The starting design was a 119-residue nanobody, modelled against a helical patch on a GTP cyclohydrolase from Pseudomonadota. All structures and effects on binding described here came from prediction, and none from laboratory measurement.

Target sequence (possibly a single domain): MYIVELTYLQPVSAVDVQLEAHRAFLSTQYEREVFIASGPKDPREGGIIVVSGKVSREELDAIIAQDPFHIHGLASYRVITFNPVKFLPQVAGLL

Starting nanobody, numbered sequentially along the chain: QVKLQESGGGLVQPGGSLRLSCASSVPIGNFYSMGWYRQAPGKQRELVAGISSKGNIAYADSVKGRFTISRDDAKNTVFLQMNSLTTEDTAVYYCNAIAASRGGVRLYWGQGTQVTVSS

Predicted starting complex, target first:
């Protein structure tokens, strides 16, 4: 699995201009069950995306490149790869 | 299918004003956002101003207070009013829009319009 941490490089006003496009991008990946959960950090300095292990790191990097926040230079992205060894049974098929 | 056409560029003296227009071949209400970017020779393309379908507006720090982005949905057009121009504003200005697409979103770019600020 992956955790993708976004850190905003521009003010929240610039981020908000692209927010609807970013949400449309996220919806495509939720429909594929590639993205599992996402949301803003608190305080709102970035965001987190929880990603299924069913995609390779190379495929994930290609997906990230399509994010409007990436395309417009609004955020930097840190990818953490981890092996989920313990999880609730209800999410087993998403890992 | 979507076409963006910039106009209003040209040669202007320092301290002068220009108004750029970006006409869309489709209703601009179909876009998540539109914006103006610029590229000077040997430099990377940079954001100048953006406007979302929800009315969120942002400007680059270098243009705040001098430039104004606006939209006219009835004319399918986004505008950039540029006041107090300096030689540092010399660049090709590109219109951008983001729309829904199969597989996510799609970006559209205009051909660009040259703005030259010279005494």
């Amino acid at each position: 699995m992956y955790i993708v941490e976004l850190t905003y490089l521009q003010p929240v006003s610039a981020v908000d201009v692209q927010l609807e496009a970013h949400r449309a991008f996220l919806s495509t990946q939720y429909e594929r069950e590639v993205f599992i959960a996402s949301g803003p950090k608190d305080p709102r300095e970035g965001g987190i995306i929880v990603v299924s292990g069913k995609v390779s790191r190379e495929e994930l990097d290609a997906i990230i490149a399509q994010d409007p926040f990436h395309i417009h230079g609004l955020a930097s992205y840190r990818v953490i790869t981890f092996n989920p060894v313990k999880f609730l049974p209800q999410v087993a098929g998403l890992l | 299918q979507v076409k963006l056409q910039e106009s209003g560029g040209g040669l202007v003296q320092p301290g002068g004003s220009l108004r750029l227009s970006c006409a869309s071949s489709v209703p601009i209400g179909n876009f998540y956002s539109m914006g103006w970017y610029r590229q000077a020779p040997g430099k990377q393309r940079e954001l100048v101003a953006g406007i979302s379908s929800k009315g969120n507006i942002a400007y680059a720090d270098s243009v705040k207070g001098r430039f104004t982005i606006s939209r006219d949905d009835a004319k399918n057009t986004v505008f950039l009013q540029m006041n107090s121009l300096t030689t540092e504003d010399t660049a090709v200005y590109y219109c951008n829009a983001i729309a829904a697409s199969r597989g996510g979103v799609r970006l559209y770019w205009g051909q660009g319009t040259q703005v030259t600020v010279s005494s």

In CDR1, the binder's Tyr32 lay against the target's Glu20, Ala21 and Ala24, while Ser33 touched Val17 and hydrogen-bonded to Gln18. In CDR2, Ser52 met the target's Val17, Lys54 met Glu20, Asn56 met Asp16 and Val17, and Ala58 met Ser13 and Ala14. Framework Tyr37 rested on the target's His72 and hydrogen-bonded to it. In CDR3, Ile98 contacted the target's Ala21 and His72, Val105 contacted Ala21 and Pro68, and Leu107 contacted Ile71, while Gly104 made a backbone hydrogen bond to Thr28.

Each design was built on, and compared with, the best so far, termed the incumbent. All changes were to the binder.

## Design 1: Ala100Val

The Ala100Val variant's predicted affinity for the target decreased. Ala100, in CDR3, had made no stable target contact, and with valine the complex could not be modelled confidently. No lost contact explained this, although a β-branched side chain may have altered the loop's shape. The starting design remained the incumbent.

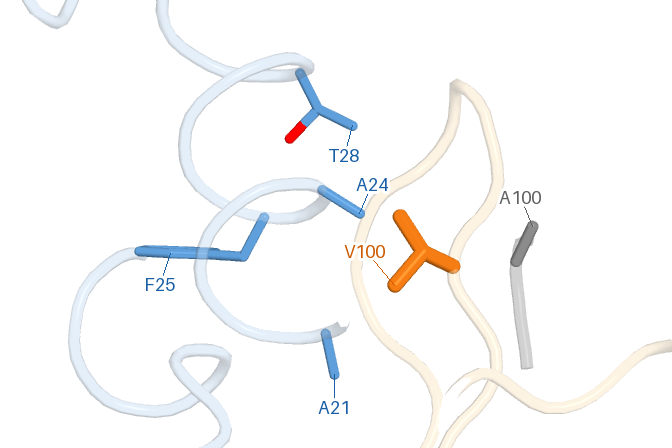
Ala100Val near the target's Ala21, Ala24, Phe25 and Thr28, with the old side chain in gray, the new in orange and target residues in blue. The close-ups each come from a single predicted structure, whose polar contacts are dashed; the text goes by what most predictions agree on, which may be fewer bonds.

## Design 2: Lys54Tyr

Introducing Lys54Tyr into the binder greatly decreased its predicted affinity. Lys54 of CDR2 had rested against the target's Glu20, whereas the tyrosine variant found no reliable placement. A flexible, positive side chain probably suited this acidic neighbour better than a neutral ring, and lysine was kept.

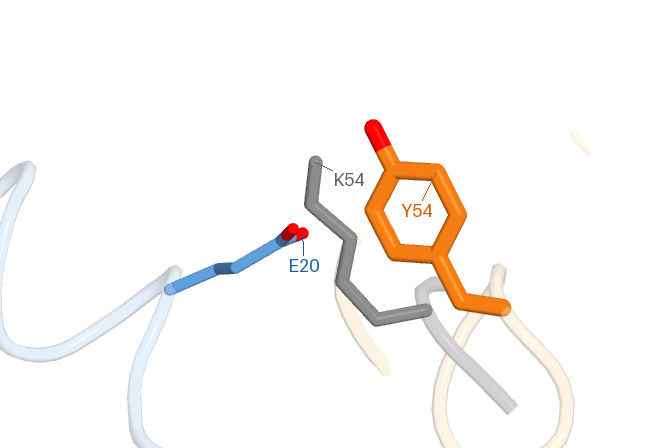
Lys54Tyr beside the target's Glu20.

## Design 3: Ser33Pro/Gly103Pro

With Ser33Pro/Gly103Pro, the target was expected to be held far more weakly. Ser33 had touched the target's Val17 and hydrogen-bonded to Gln18, while Gly103 only grazed Thr28 and Gln66. The variant had no dependable binding mode and was discarded. Proline lacks serine's hydroxyl and restricts the backbone, so either loop could have suffered.

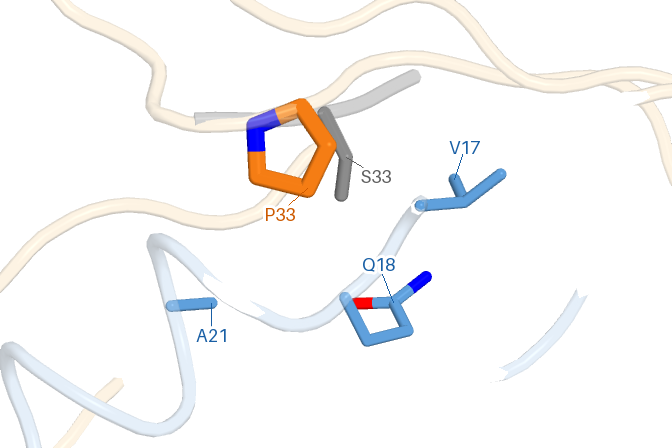
Ser33Pro with the target's Val17, Gln18 and Ala21.

## Design 4: Gly104Ala/Leu107Ser

The Gly104Ala/Leu107Ser variant's computed affinity increased, making it the new incumbent. Position 104 gave up its backbone hydrogen bond to the target's Thr28, and Ser107 only brushed Ile71 and His72, where leucine had lain against Ile71. Meanwhile the binder's Val105 left Ala21 and Pro68 and gained contact with Phe25. The benefit may have come from a resettling of CDR3, but it could not be assigned to either change alone.

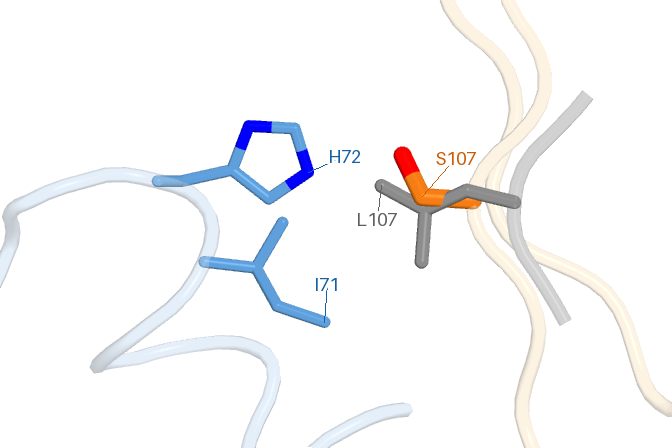
Leu107Ser beside the target's Ile71 and His72.

## Design 5: Ile98Asn/Ala100Val

Introducing Ile98Asn/Ala100Val sharply lowered the modelled affinity, and the pair was not retained. Ile98 had contacted the target's Ala21 and His72, Ala100 had no lasting partner, and the variant could not be placed with confidence. Valine at 100 had already been unfavourable alone, so this result said little about the asparagine.

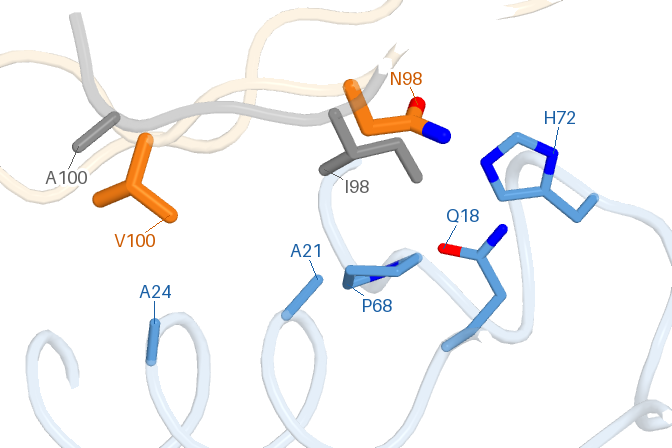
Ile98Asn/Ala100Val with the target's Gln18, Ala21, Ala24, Pro68 and His72.

## Design 6: Asn56Arg/Val105Gly

Had Asn56Arg/Val105Gly been adopted, the predicted hold on the target would have been much weaker. In the incumbent, Asn56 met the target's Asp16, and Val105 covered Ala24 and Phe25. The variant's orientation was uncertain. Arginine could in principle pair with aspartate, but it adds bulk, while glycine removes a hydrophobic contact and loosens the loop. Their effects were not separated.

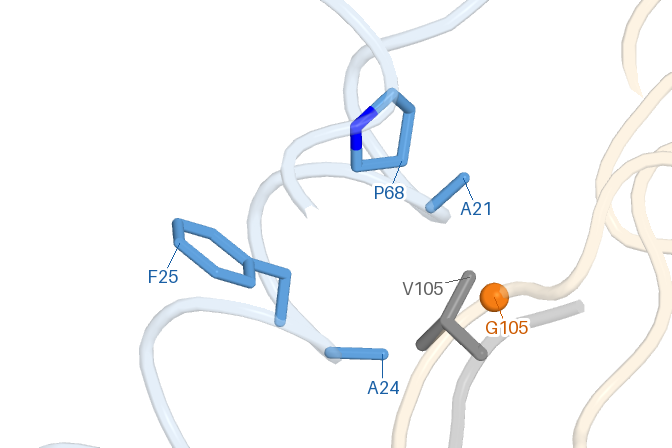
Val105Gly opposite the target's Ala21, Ala24, Phe25 and Pro68.

## Design 7: Lys54Gly

The Lys54Gly variant's predicted affinity fell steeply, and no trustworthy complex emerged. The incumbent's Lys54 both lay along the target's Glu20 and formed a salt bridge with it. Since a large neutral residue and a minimal one had both fared badly, lysine's charge and reach seemed the likeliest reasons to keep it.

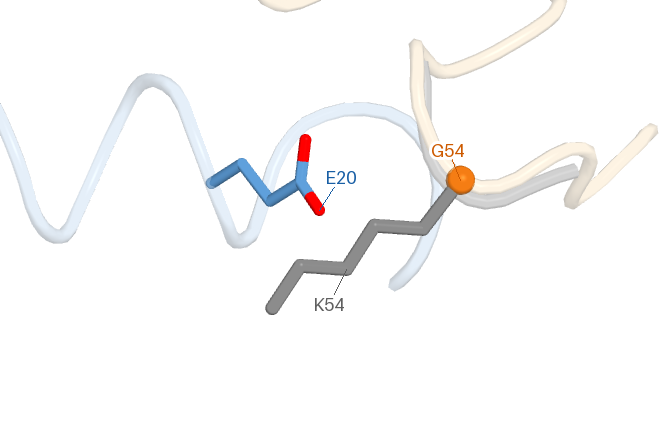
Lys54Gly next to the target's Glu20.

## Design 8: Ile98Asn/Val105Gly

Introducing Ile98Asn/Val105Gly greatly reduced the expected affinity, leaving the incumbent in place. The changes removed the side chains that had met the target's Ala21 and His72 (Ile98) and its Ala24 and Phe25 (Val105), and no reliable arrangement resulted. Glycine at 105 had now featured in two poor designs, which cast suspicion on it without isolating its effect.

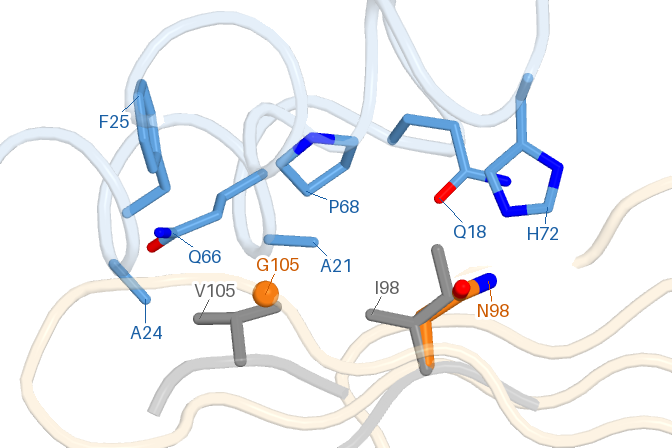
Ile98Asn/Val105Gly laid onto the earlier design's pose, near the target's Gln18, Ala21, Ala24, Phe25, Pro68 and His72.

## Design 9: Gly50Ile/Gly103Thr

With Gly50Ile/Gly103Thr, the target was predicted to be held far less tightly. Gly50 in CDR2 had only skimmed the target's Val17, as Gly103 in CDR3 had Thr28. The variant lacked a convincing placement and was set aside. Either glycine may have supplied clearance or backbone freedom that a β-branched residue could not.

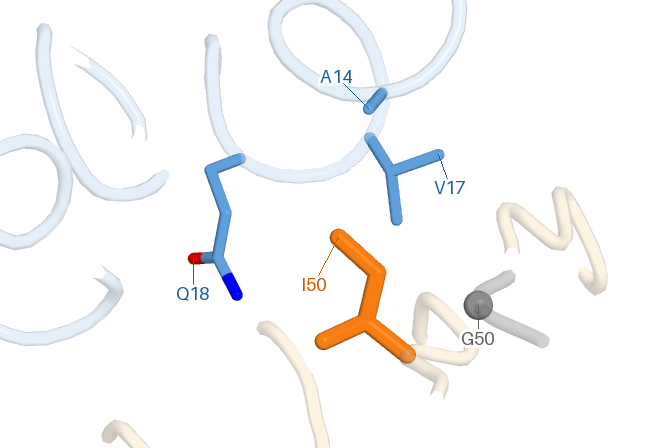
Gly50Ile near the target's Ala14, Val17 and Gln18.

## Design 10: Gly50Phe

The Gly50Phe variant's modelled affinity dropped greatly, so glycine stayed. Its faint contact with the target's Val17 might have suggested a gap to fill, yet the phenylalanine variant could not be positioned reliably. More probably, the absence of a side chain let the target's helix approach closely.

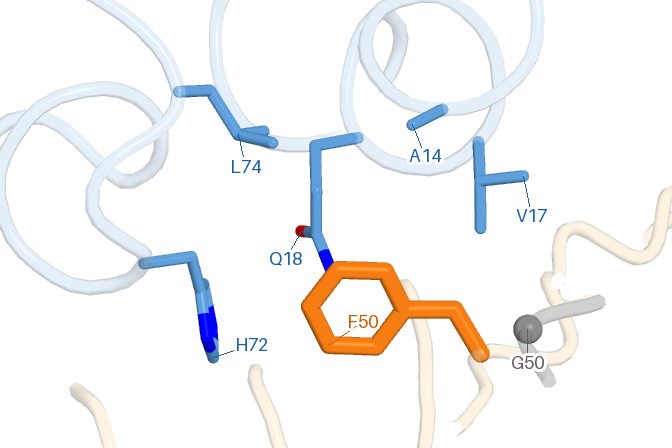
Gly50Phe with the target's Ala14, Val17, Gln18, His72 and Leu74.

## Design 11: Tyr32Trp

Introducing Tyr32Trp caused a large fall in predicted affinity, and tyrosine was retained. Its ring had spanned the target's Glu20, Ala21 and Ala24, whereas tryptophan yielded no credible complex. The small alanines offer a shallow surface for a ring, and the larger indole may not have fitted there in the same orientation.

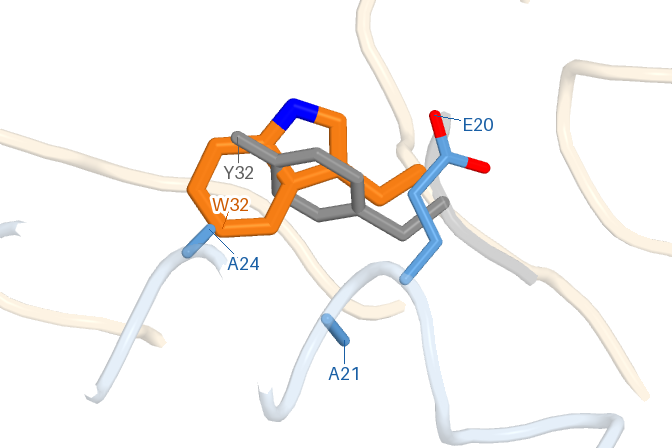
Tyr32Trp against the target's Glu20, Ala21 and Ala24.

## Design 12: Tyr32Trp/Gly50Gln

Had Tyr32Trp/Gly50Gln been adopted, the computed hold on the target would have been far weaker. The changes enlarged both the ring over the target's Glu20, Ala21 and Ala24 and the residue beside Val17, and the binding mode was unresolved. Tryptophan alone had been enough for such a loss, so glutamine evidently offered no rescue.

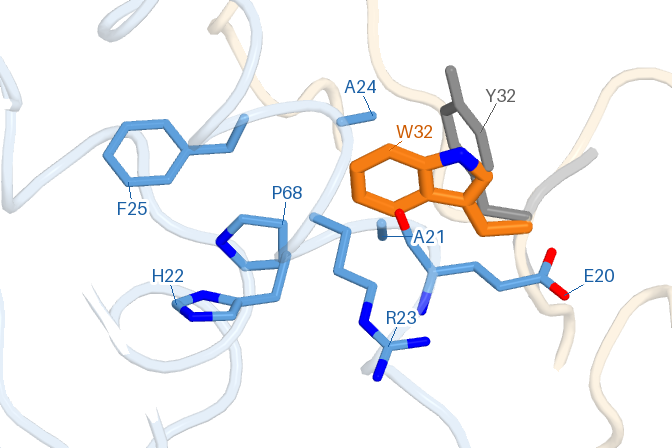
Tyr32Trp in the variant laid onto the earlier design's pose, with target residues including Glu20, Ala21, Ala24 and Phe25.

## Design 13: Ser107Val

The Ser107Val variant's predicted affinity decreased, and serine was kept. Valine restored a hydrophobic contact with the target's Ile71, like that of the original leucine, where serine had only brushed Ile71 and His72. The added contact did not itself explain the loss, though leaning on Ile71 may have held CDR3 in a less favourable position.

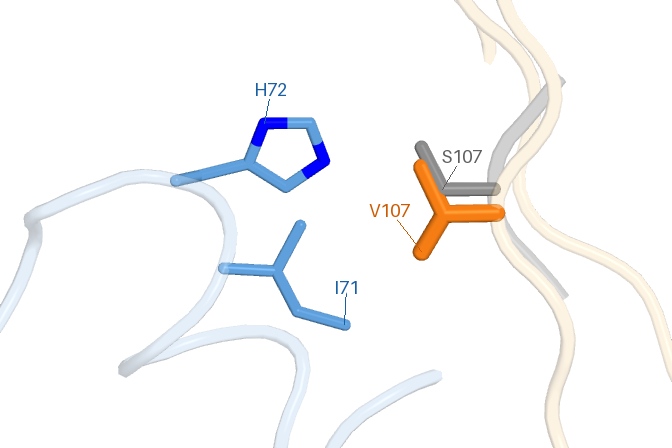
Ser107Val beside the target's Ile71 and His72.

## Design 14: Ser107Tyr

Introducing Ser107Tyr lowered the expected affinity, and the incumbent stood. Serine's light touch on the target's Ile71 and His72 gave way to a complex of uncertain geometry. Tyrosine also carries a hydroxyl, but on a large ring, which suggested that serine's small size mattered here.

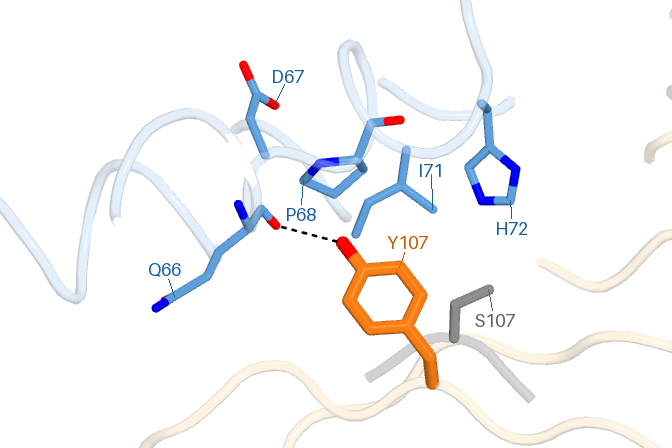
Ser107Tyr with the target's Gln66, Asp67, Pro68, Ile71 and His72.

## Design 15: Ser53Lys

With Ser53Lys, the target was predicted to be held about equally tightly, so the change was not carried forward. Ser53 of CDR2 had hydrogen-bonded to the target's Glu20, but lysine found no stable partner, and the binder's Val105 lost contact with Phe25. The serine's bond appeared dispensable, and a further positive charge brought no evident benefit, perhaps because Lys54 already served Glu20.

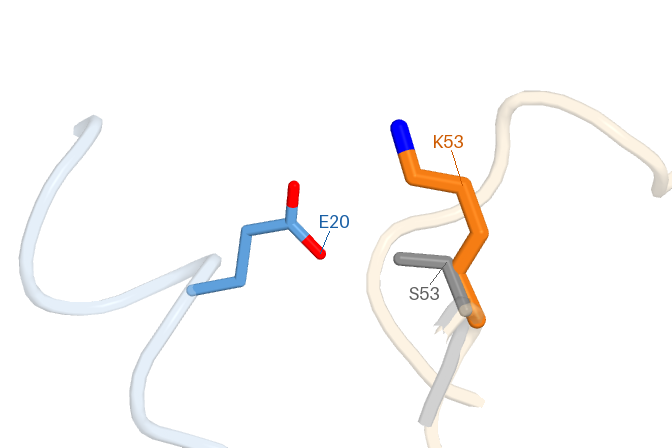
Ser53Lys near the target's Glu20.

## Design 16: Ile98Asn

The Ile98Asn variant's predicted affinity increased greatly, and it became the incumbent. Isoleucine had lain against the target's Ala21 and His72. Asparagine kept the His72 contact and hydrogen-bonded to both Gln18 and His72, its amide apparently satisfying polar groups that a hydrocarbon could only cover. The binder's Gly103 also gained a backbone hydrogen bond to Thr28, and Val105 regained Ala21.

Designs 5 and 8 differed from this one only by Ala100Val and Val105Gly, respectively. Each of those changes had therefore been enough to overwhelm a favourable asparagine.

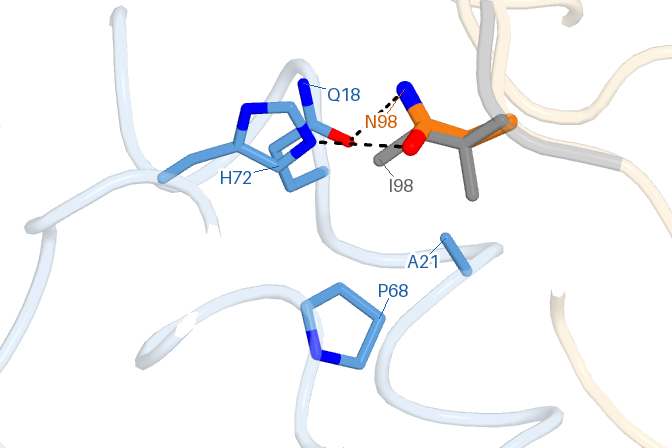
Ile98Asn with the target's Gln18, Ala21, Pro68 and His72.

## Design 17: Ser107Arg

Introducing Ser107Arg into the new incumbent severely reduced its computed affinity, and the change was dropped. Serine had still made only glancing contact with the target's Ile71 and His72, and the arginine variant had no well-defined placement. Hydrophobic, aromatic and charged replacements had all trailed serine, consistent with limited room at this position.

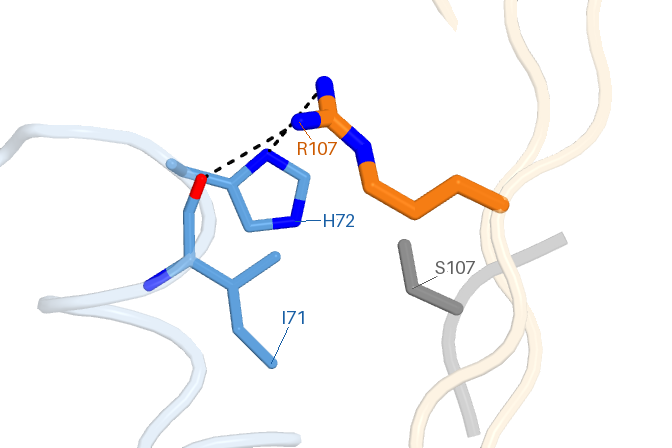
Ser107Arg beside the target's Ile71 and His72.

## Design 18: Asn96His

Had Asn96His been adopted, the modelled hold on the target would have been weaker. Asn96, at the base of CDR3, scarcely reached the target's His72, whereas histidine pressed against it and formed a hydrogen bond. However, the binder's Asn98 lost its own bond to His72. The new residue seemed to compete with a better-placed partner.

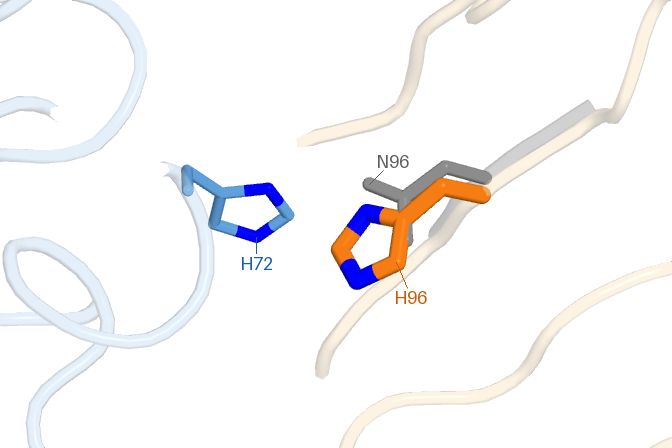
Asn96His next to the target's His72.

## Design 19: Tyr32Leu/Gly103Glu

The Tyr32Leu/Gly103Glu variant's predicted affinity decreased, and neither change was kept. Leucine preserved tyrosine's contacts with the target's Glu20 and Ala21 but did not reach Ala24. Glu103 only grazed Thr28, without the backbone hydrogen bond that glycine had made. Either loss could have contributed.

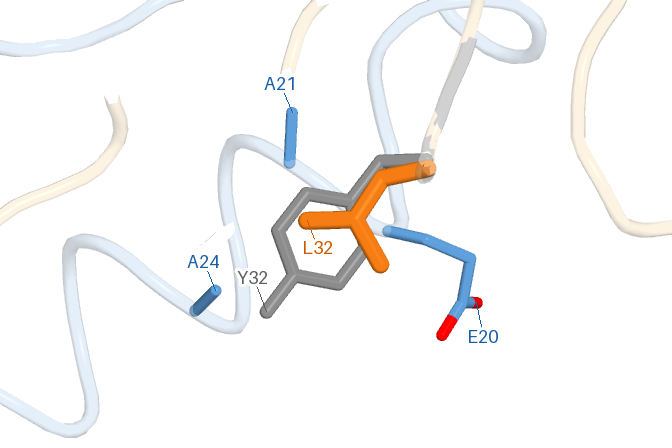
Tyr32Leu against the target's Glu20, Ala21 and Ala24.

## The final design and the target's preferences

The best design overall was design 16, carrying Ile98Asn/Gly104Ala/Leu107Ser. Its predicted binding was far better than that of the starting nanobody, although the interface was modelled with only moderate confidence.

Final sequence: QVKLQESGGGLVQPGGSLRLSCASSVPIGNFYSMGWYRQAPGKQRELVAGISSKGNIAYADSVKGRFTISRDDAKNTVFLQMNSLTTEDTAVYYCNANAASRGAVRSYWGQGTQVTVSS

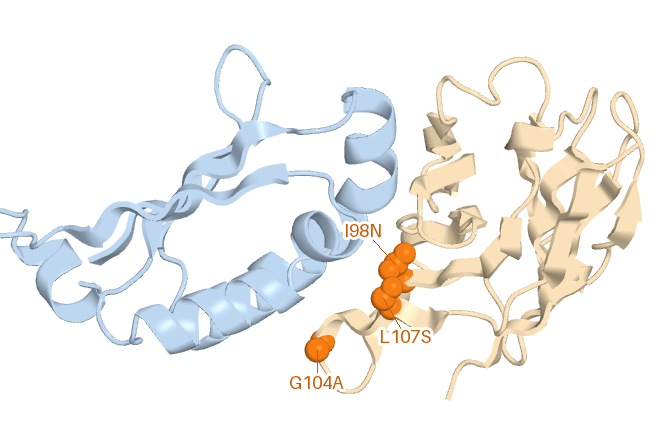
The final complex, with the target in pale blue, the binder in pale orange and side chains that differ from the start as orange spheres.

The predictions favoured a polar centre with close-fitting contacts around it. The target's Gln18 and His72 were best served by a compact amide at binder position 98, alongside Ser33 on Gln18 and the framework's Tyr37 and Trp109 on His72. The target's nonpolar Ala21, Ala24, Phe25 and Pro68 suited the small hydrophobic Val105. Tyr32 gave a ring of suitable size over Glu20, Ala21 and Ala24, and Lys54 a positive charge beside Glu20. Ser52, Asn56 and Ala58 covered the target's Val17, Asp16, Ser13 and Ala14, although their individual importance was not established.

Elsewhere the predictions favoured small residues: glycine at 50, alanine at 100 and serine at 107, with Ala104 supported only as part of a pair. Gly103, which bonded to the target's Thr28, was never replaced on its own. The changes to avoid were added bulk at 50, 100 or 107, tryptophan at 32, loss of the charge at 54 or the side chain at 105, and any new partner for the target's His72 that displaced the bond from Asn98.